Antibody recognition of a methyltransferase from Apiospora kogelbergensis

The starting design was an antibody Fv set against a largely helical surface of an S-adenosyl-L-methionine-dependent methyltransferase from Apiospora kogelbergensis, possibly one domain of the protein. Nothing was measured: all structures and binding effects are computational predictions.

Target: MASSNDTPRIVELAAQISVSVNEMQKRLSDQGMPSPTFGEDSPQSFPIDLHSLRFQILDATAELNEVLSSRRSGA

Starting design: VH: EVQLVESGAEVKKPGSSVKVSCKASGGSISDYFWTWVRQAPGQGLEWVGGFDGEYGTPNYAQKFQGRVTITADESTSTAYMELTSLTSEDTAVYYCARDSYTSSESRGPWGQGTLVTVSS VL: DIQLTQSPSSLSASVGDRVTITCQASQDVRFFLNWYQQKPGKAPNLLIYDASRLQTGVPSRFRGSGSGTDFTFTISSLQPEDIATYYCQQEFSTPWTFGQGTRLEIK

The two are predicted to dock like this:
């Protein structure tokens, strides 16, 4: 996915999250592992080859939450 | 600010092994992903392997498989990399680094590096 | 393994110049491409991750762009303290791999 100066940041983050989640789900499926949930059948661990995907998702969702939440706090 | 402090330089003979330590000044081993990268003199960077602190699961670059072991000790907040059957081609500075699983911390830090020299 | 090829291998530039370094991956790494700066005798220092995102505390003259297999690193106005070797690194697939490095000197 190419980044440009014209793309709003929240749109860019959403696209990147989608790429990372789709790739994570593909790799989990290829390894016979379930998708993460809050349930007891969620993966017990994340193999090392998911690290960058997991980091990107968590980092990007934190940024989205921060940006959108600042309107409520007036910050 | 968290610092990673690595063990001192070592001089080793071919065929021996080395174990490099990487002690963190803060944070639990289990909260981070750990990596080891080496750099031969005058050369570029090469990933040796990584260690998921949460699950204790190491992963090694294929060229080191069978010769490297990456471990950690929770009680001392120290990660380790052991490399066996050393040759002169293993002479390098060995760096440790770590990443959080969240953006609440910057990525890194890196250790200062440990020079391992393999010579007869 | 995913090979990363940087261009050029070395360059000299004057203070104030725009500097451009490219990194080409042998396989699609999406946007999982980082850029590191390494000064002599020091550990590598992360400048950019996820192709274009600036690490906290890194000056805005450093920029990254690209996706897939073709990535670009730019210093908009070269400063004396930017003398270093620059490495790209992919973290899409293990083993994580680095480019061969680009040595940057000031004329």
């Amino acid at each position: 996915m190419a980044s440009s100066n014209d793309t709003p940041r929240i749109v860019e983050l959403a696209a990147q999250i989608s790429v990372s989640v789709n790739e994570m789900q593909k790799r989990l499926s290829d390894q016979g592992m379930p998708s993460p949930t809050f349930g007891e059948d969620s993966p017990q661990s994340f193999p090392i080859d998911l690290h960058s995907l997991r980091f990107q998702i968590l980092d990007a969702t934190a940024e989205l939450n921060e940006v959108l939440s600042s309107r409520r706090s007036g910050a | 600010e968290v610092q990673l402090v690595e063990s001192g330089a070592e001089v080793k003979k071919p065929g021996s092994s080395v174990k490099v330590s990487c002690k963190a000044s803060g944070g639990s081993i289990s909260d981070y992903f750990w990596t080891w990268v080496r750099q031969a003199p005058g050369q570029g960077l090469e990933w040796v392997g990584g260690f998921d602190g949460e699950y204790g699961t190491p992963n090694y670059a294929q060229k080191f498989q069978g010769r490297v072991t990456i471990t950690a000790d929770e009680s001392t907040s120290t990660a380790y990399m052991e490399l066996t059957s050393l040759t002169s081609e293993d002479t390098a500075v060995y760096y440790c680094a770590r990443d959080s699983y969240t953006s609440s911390e910057s990525r890194g830090p890196w250790g200062q590096g440990t020079l391992v020299t393999v010579s007869s | 393994d995913i090979q990363l090829t940087q261009s050029p291998s070395s360059l000299s530039a004057s203070v104030g110049d725009r500097v451009t370094i490219t990194c080409q991956a042998s396989q699609d790494v999406r946007f999982f491409l980082n850029w590191y700066q390494q000064k002599p005798g020091k550990a590598p220092n992360l400048l950019i991750y996820d192709a274009s995102r600036l690490q906290t505390g890194v000056p805005s003259r450093f920029r990254g762009s690209g996706s897939g297999t073709d990535f670009t690193f730019t210093i908009s106005s070269l400063q004396p303290e930017d003398i270093a070797t620059y490495y790209c690194q992919q973290e899409f697939s293990t083993p994580w791999t680095f480019g061969q490095g680009t040595r940057l000197e000031i004329k």

Numbering runs sequentially along each chain, and residues not marked heavy or light belong to the target. The heavy chain covered the Q44–F46 loop and the adjoining helix around I48, H51, R54 and F55. The light chain bridged that helix, from D49 to E63, and another bearing Q16, V19 and E23. Each trial mutated the best design so far, the incumbent.

Trial 1. Taken alone, the light F31L + light Y49W variant was predicted to bind far less tightly than the incumbent. Light F31 had rested against Q16, V19 and Q56, whereas leucine found no steady partner. Tryptophan still covered F55 but, lacking tyrosine's hydroxyl, gave up the hydrogen bond to D59. Either loss could have mattered.

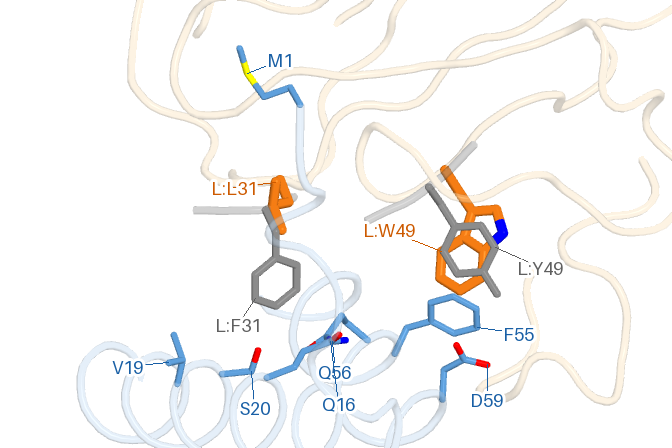
Light F31L + light Y49W near target Q16, V19, F55, Q56 and D59, with old side chains gray, new ones orange and target residues blue. Dashes in these pictures mark polar contacts in a single prediction; only those that persist from model to model count as bonds in the text.

Trial 2. Heavy G50M + light S52P pushed predicted binding downward. Methionine reached I48 where glycine had made no lasting contact, and proline settled against E12, which serine had only grazed. However, heavy Y55 lost Q44 and light T94 lost D49, suggesting that the new contacts displaced existing ones.

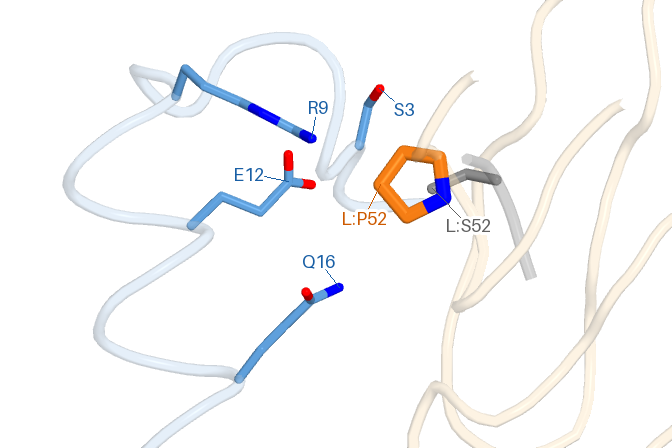
Light S52P near target S3, R9, E12 and Q16.

Trial 3. With heavy F33L + light F92W, the modelled binder held the target about as firmly as the incumbent, which stayed. Leucine preserved the contacts with I48 and H51. Tryptophan kept E23 and the backbone hydrogen bond to R27, while trading packing against R27 for L53. Light R30 lost its salt bridge to E23, so gains and losses may have cancelled.

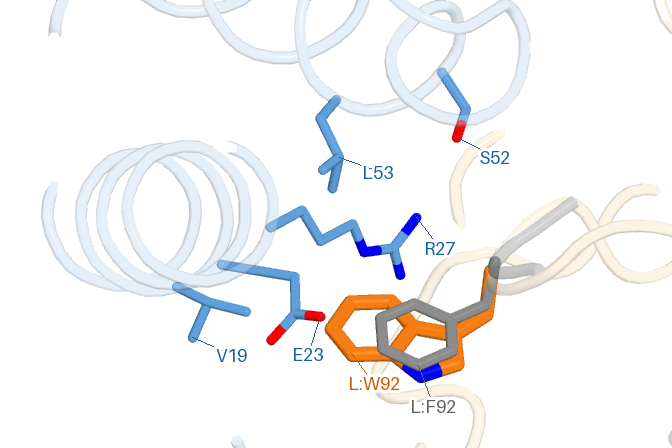
Light F92W near target V19, E23, R27, S52 and L53.

Trial 4. Heavy S100F + light F92Y against the incumbent: in predicted binding, the advantage went to the incumbent. Phenylalanine merely brushed F55, as serine had. Tyrosine added a hydrogen bond to E23 but stopped packing against R27. These modest changes did not clearly explain the decline.

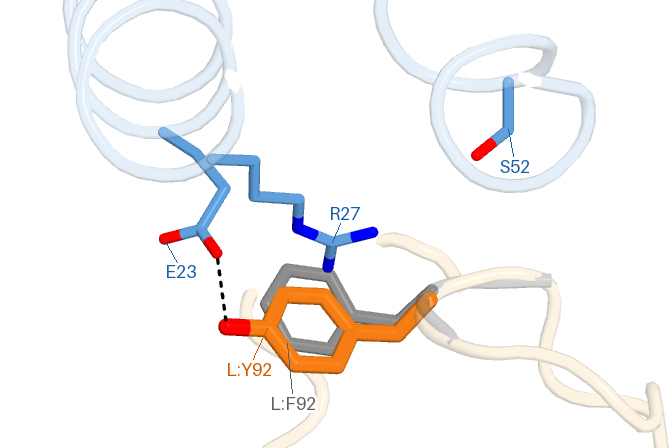
Light F92Y near target E23, R27 and S52.

Trial 5. Carrying heavy S103P + light R30Y, the design was predicted to be a stronger binder, and it became the incumbent. Proline lay against A62, whereas serine had met D59. Tyrosine retained V19 but surrendered arginine's salt bridge to E23. Proline may have stiffened CDR-H3, and an exposed salt bridge often contributes little, but neither mutation could be credited separately.

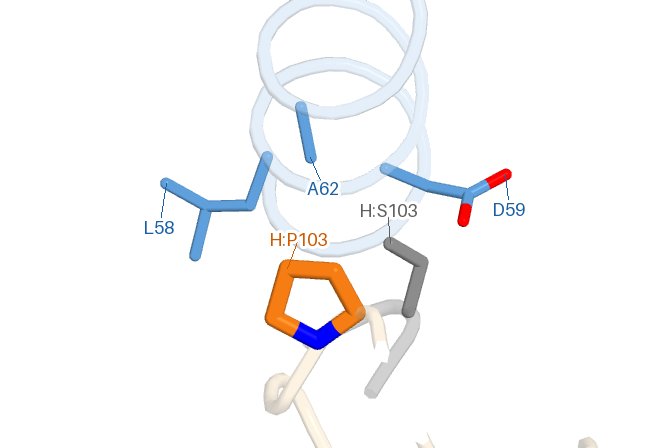
Heavy S103P near target L58, D59 and A62.

Trial 6. The heavy D52I + heavy D99H variant formed a complex computed to be less tight than the incumbent's. Isoleucine packed against I48 and H51, where aspartate had been marginal. Histidine, however, abandoned the hydrogen bond and packing between heavy D99 and H51, and heavy Y101 lost its own bond to H51. Nonpolar contact apparently could not replace polar pairing with that imidazole.

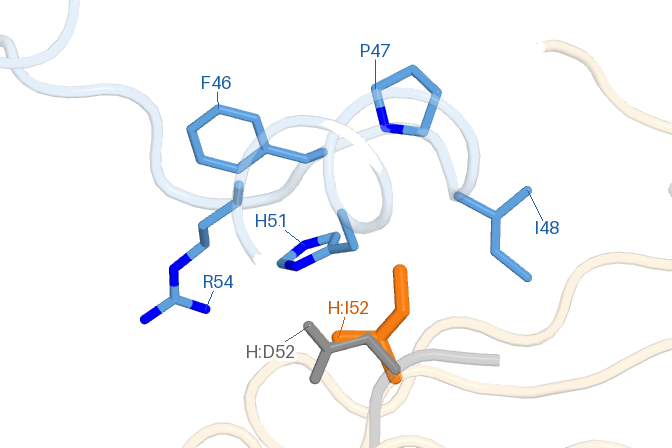
Heavy D52I near target F46, P47, I48, H51 and R54.

Trial 7. On its own, the heavy F33L + heavy D99I variant was expected to bind less tightly than the incumbent. Leucine again kept I48 and H51. Isoleucine touched H51 but could not hydrogen-bond to it. Since heavy F33L had been tolerated in trial 3, the missing carboxylate was the likelier cause.

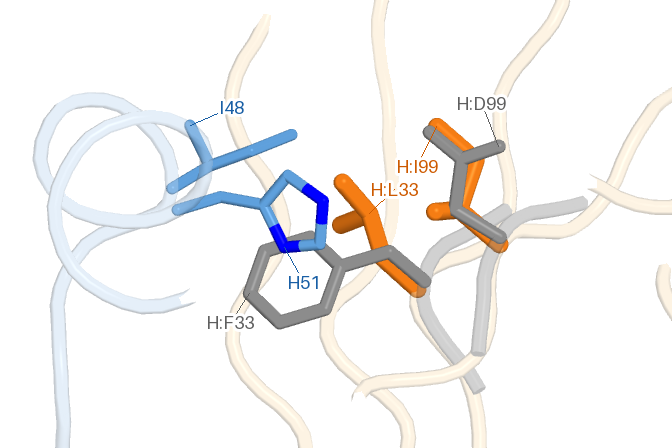
Heavy F33L + heavy D99I near target I48 and H51.

Trial 8. Heavy Y101S + light E91T moved predicted binding upward, and both mutations were carried forward. Tyrosine had hydrogen-bonded to H51 and spread across H51, R54, F55 and L58; serine made just a backbone hydrogen bond to R54. Threonine preserved the backbone bond to S52, though not glutamate's packing there. Heavy P103 shifted from A62 onto F55 and L58, so the smaller side chains may have let CDR-H3 settle differently.

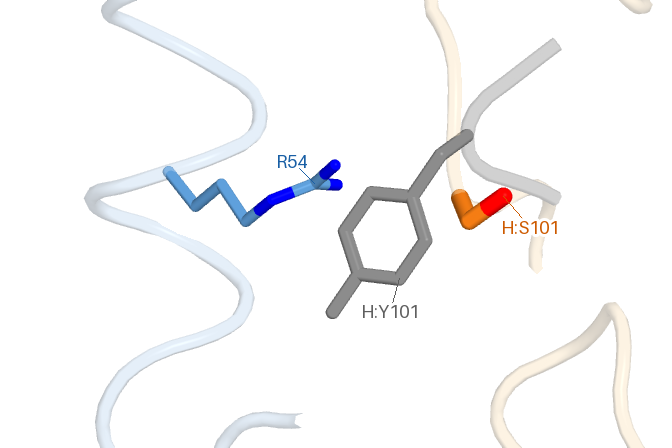
Heavy Y101S near target R54, with the old binder superimposed on the new pose.

Trial 9. With heavy S101N + light F32N, the binder was predicted to hold the target far less firmly. Heavy S101 had bonded to R54, and light F32 had nestled against S52, L53 and Q56. The variant could not be placed reliably, leaving its contacts unknown. Replacing a well-packed ring with a small polar amide was a plausible cause.

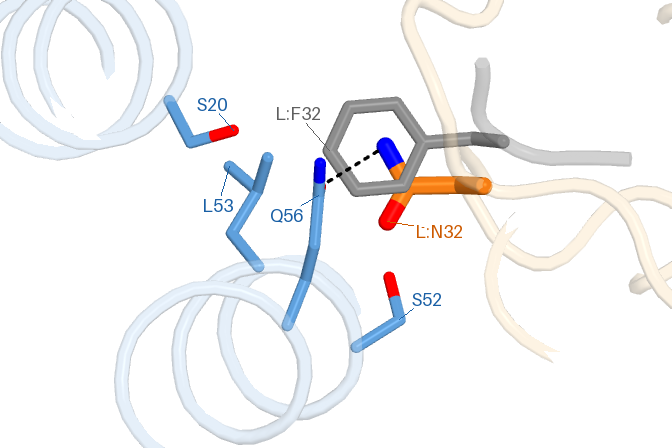
Light F32N near target S20, S52, L53 and Q56.

Trial 10. Heavy G50I + light F32Y against the incumbent: the computed advantage lay with the incumbent, by a wide margin. Tyrosine kept phenylalanine's partners and added a hydrogen bond to S20. Isoleucine pressed against I48, which glycine had scarcely reached, while heavy D99 lost packing with H51 and light T94 lost D49. The echo of trial 2 suggested crowding at heavy position 50, although a cost of burying the new hydroxyl could not be excluded.

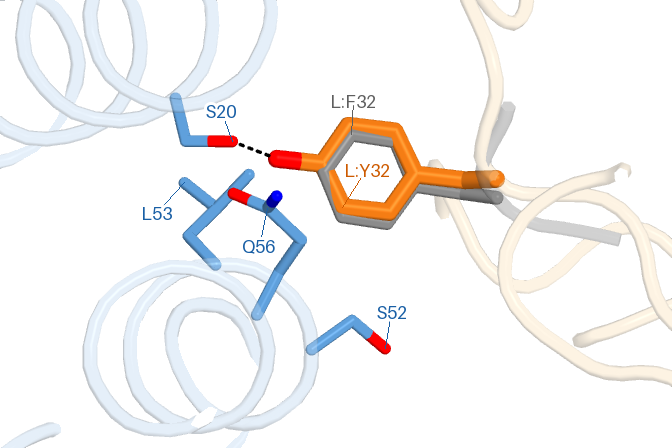
Light F32Y near target S20, S52, L53 and Q56.

Trial 11. Carrying heavy F33L + light Y49P, the design was a much weaker binder in the prediction. Leucine met both I48 and H51, where phenylalanine now met only H51. Proline lost tyrosine's hydrogen bond to D59 and may have distorted the framework strand. A new salt bridge from heavy R107 to D59 evidently did not compensate.

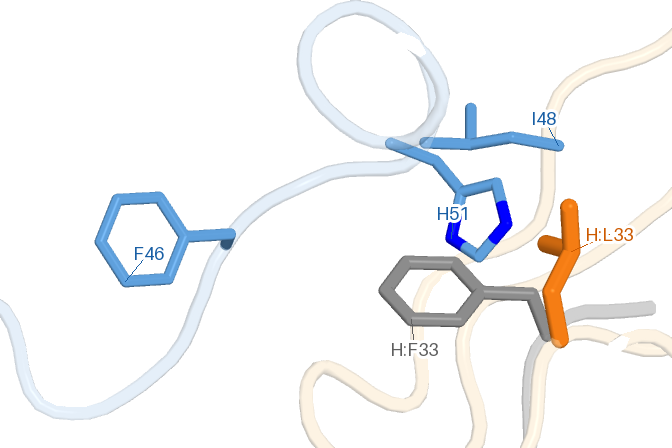
Heavy F33L near target F46, I48 and H51.

Trial 12. The complex with the heavy F33S + heavy N59I variant was predicted to be tighter, making this the new incumbent. Serine contacted I48 as well as phenylalanine's partner H51, so a ring appeared unnecessary. Isoleucine kept asparagine's contact with I48 and extended to D49. Its branched hydrocarbon plausibly suited the nonpolar I48, though the two mutations were not separated.

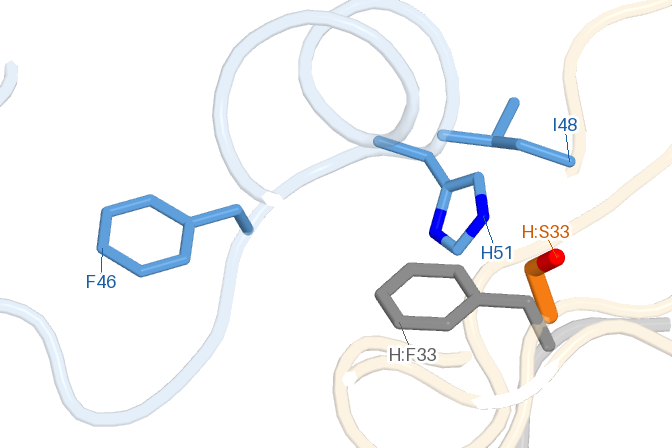
Heavy F33S near target F46, I48 and H51.

Trial 13. Taken by itself, the heavy D52F + light F31Q variant was expected to bind much less tightly than the incumbent. The new phenylalanine packed against F46, I48 and H51, far more than aspartate had, but seemingly dislodged heavy Y55 from F46 and P47. Glutamine retained Q56 while losing Q16 and V19, so both chains gave up established packing.

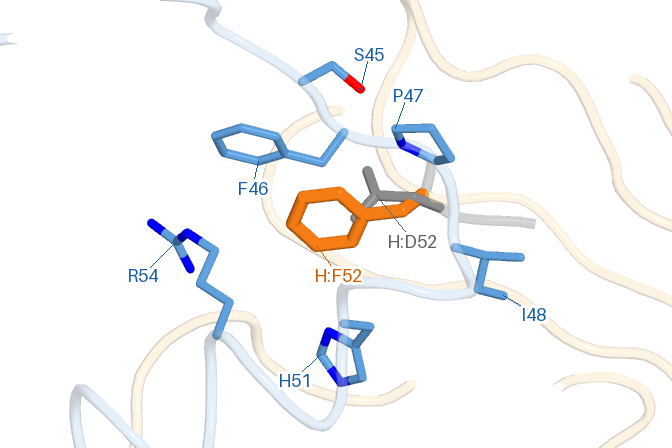
Heavy D52F near target S45, F46, P47, I48, H51 and R54.

Trial 14. Heavy D99Y + light F31L drove computed binding sharply downward. Tyrosine lay against H51 and F55 without aspartate's hydrogen bond, although heavy S33 formed one to H51. Leucine kept Q16 and Q56 but missed V19. Every replacement of light F31 had lost V19, suggesting that the ring's reach mattered.

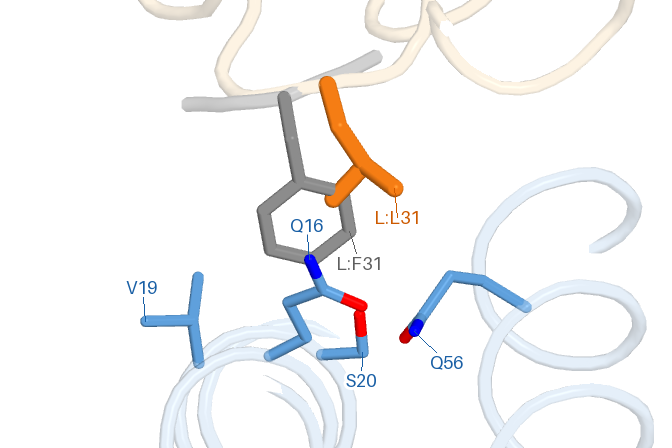
Light F31L near target Q16, V19, S20 and Q56.

Trial 15. With heavy F51L + heavy Y55L, the modelled binder held the target less firmly. Heavy position 51 only skimmed I48 with either side chain. Heavy Y55 had covered S45, F46 and P47, whereas leucine offered just a backbone hydrogen bond to S45. That loop probably preferred a broad aromatic face.

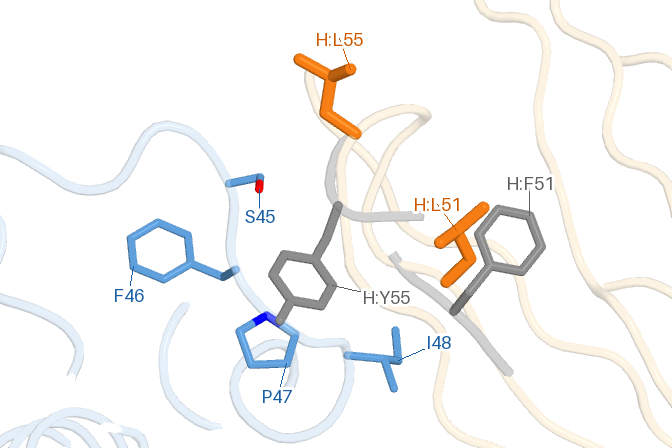
Heavy F51L + heavy Y55L near target S45, F46, P47 and I48.

The best design was that of trial 12, combining heavy F33S + N59I + Y101S + S103P with light R30Y + E91T. Its interface was modelled with confidence, and it was predicted to bind far better than the starting design.

Final design: VH: EVQLVESGAEVKKPGSSVKVSCKASGGSISDYSWTWVRQAPGQGLEWVGGFDGEYGTPIYAQKFQGRVTITADESTSTAYMELTSLTSEDTAVYYCARDSSTPSESRGPWGQGTLVTVSS VL: DIQLTQSPSSLSASVGDRVTITCQASQDVYFFLNWYQQKPGKAPNLLIYDASRLQTGVPSRFRGSGSGTDFTFTISSLQPEDIATYYCQQTFSTPWTFGQGTRLEIK

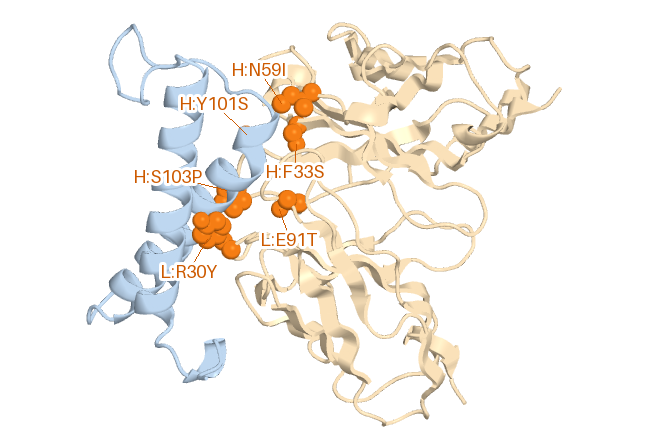
The whole final complex, with the target pale blue, the binder pale orange and side chains that differ from the start as orange spheres.

Because mutations came in pairs, preferences at single positions remained inferences. The predictions favored phenylalanines at light 31 and 32, against Q16, V19, S52, L53 and Q56, and tyrosine at heavy 55, over the S45–P47 loop. Around I48 and H51 they favored a hydrogen-bonding aspartate at heavy 99, isoleucine at heavy 59 and a small residue at heavy 33. Compact serine and proline at heavy 101 and 103 suited the R54–D59 stretch, alongside threonine at light 91 and tyrosine at light 30. Light R53 supplied a positive charge to D59 and E63 but was never varied.

The predictions disfavored bulky hydrophobic residues at heavy 50 and 52, loss of the heavy 99 carboxylate, and replacement of light F31, F32 or Y49, although the last had no steady contact in the final model. Added contacts tended not to pay when existing ones were lost to make room.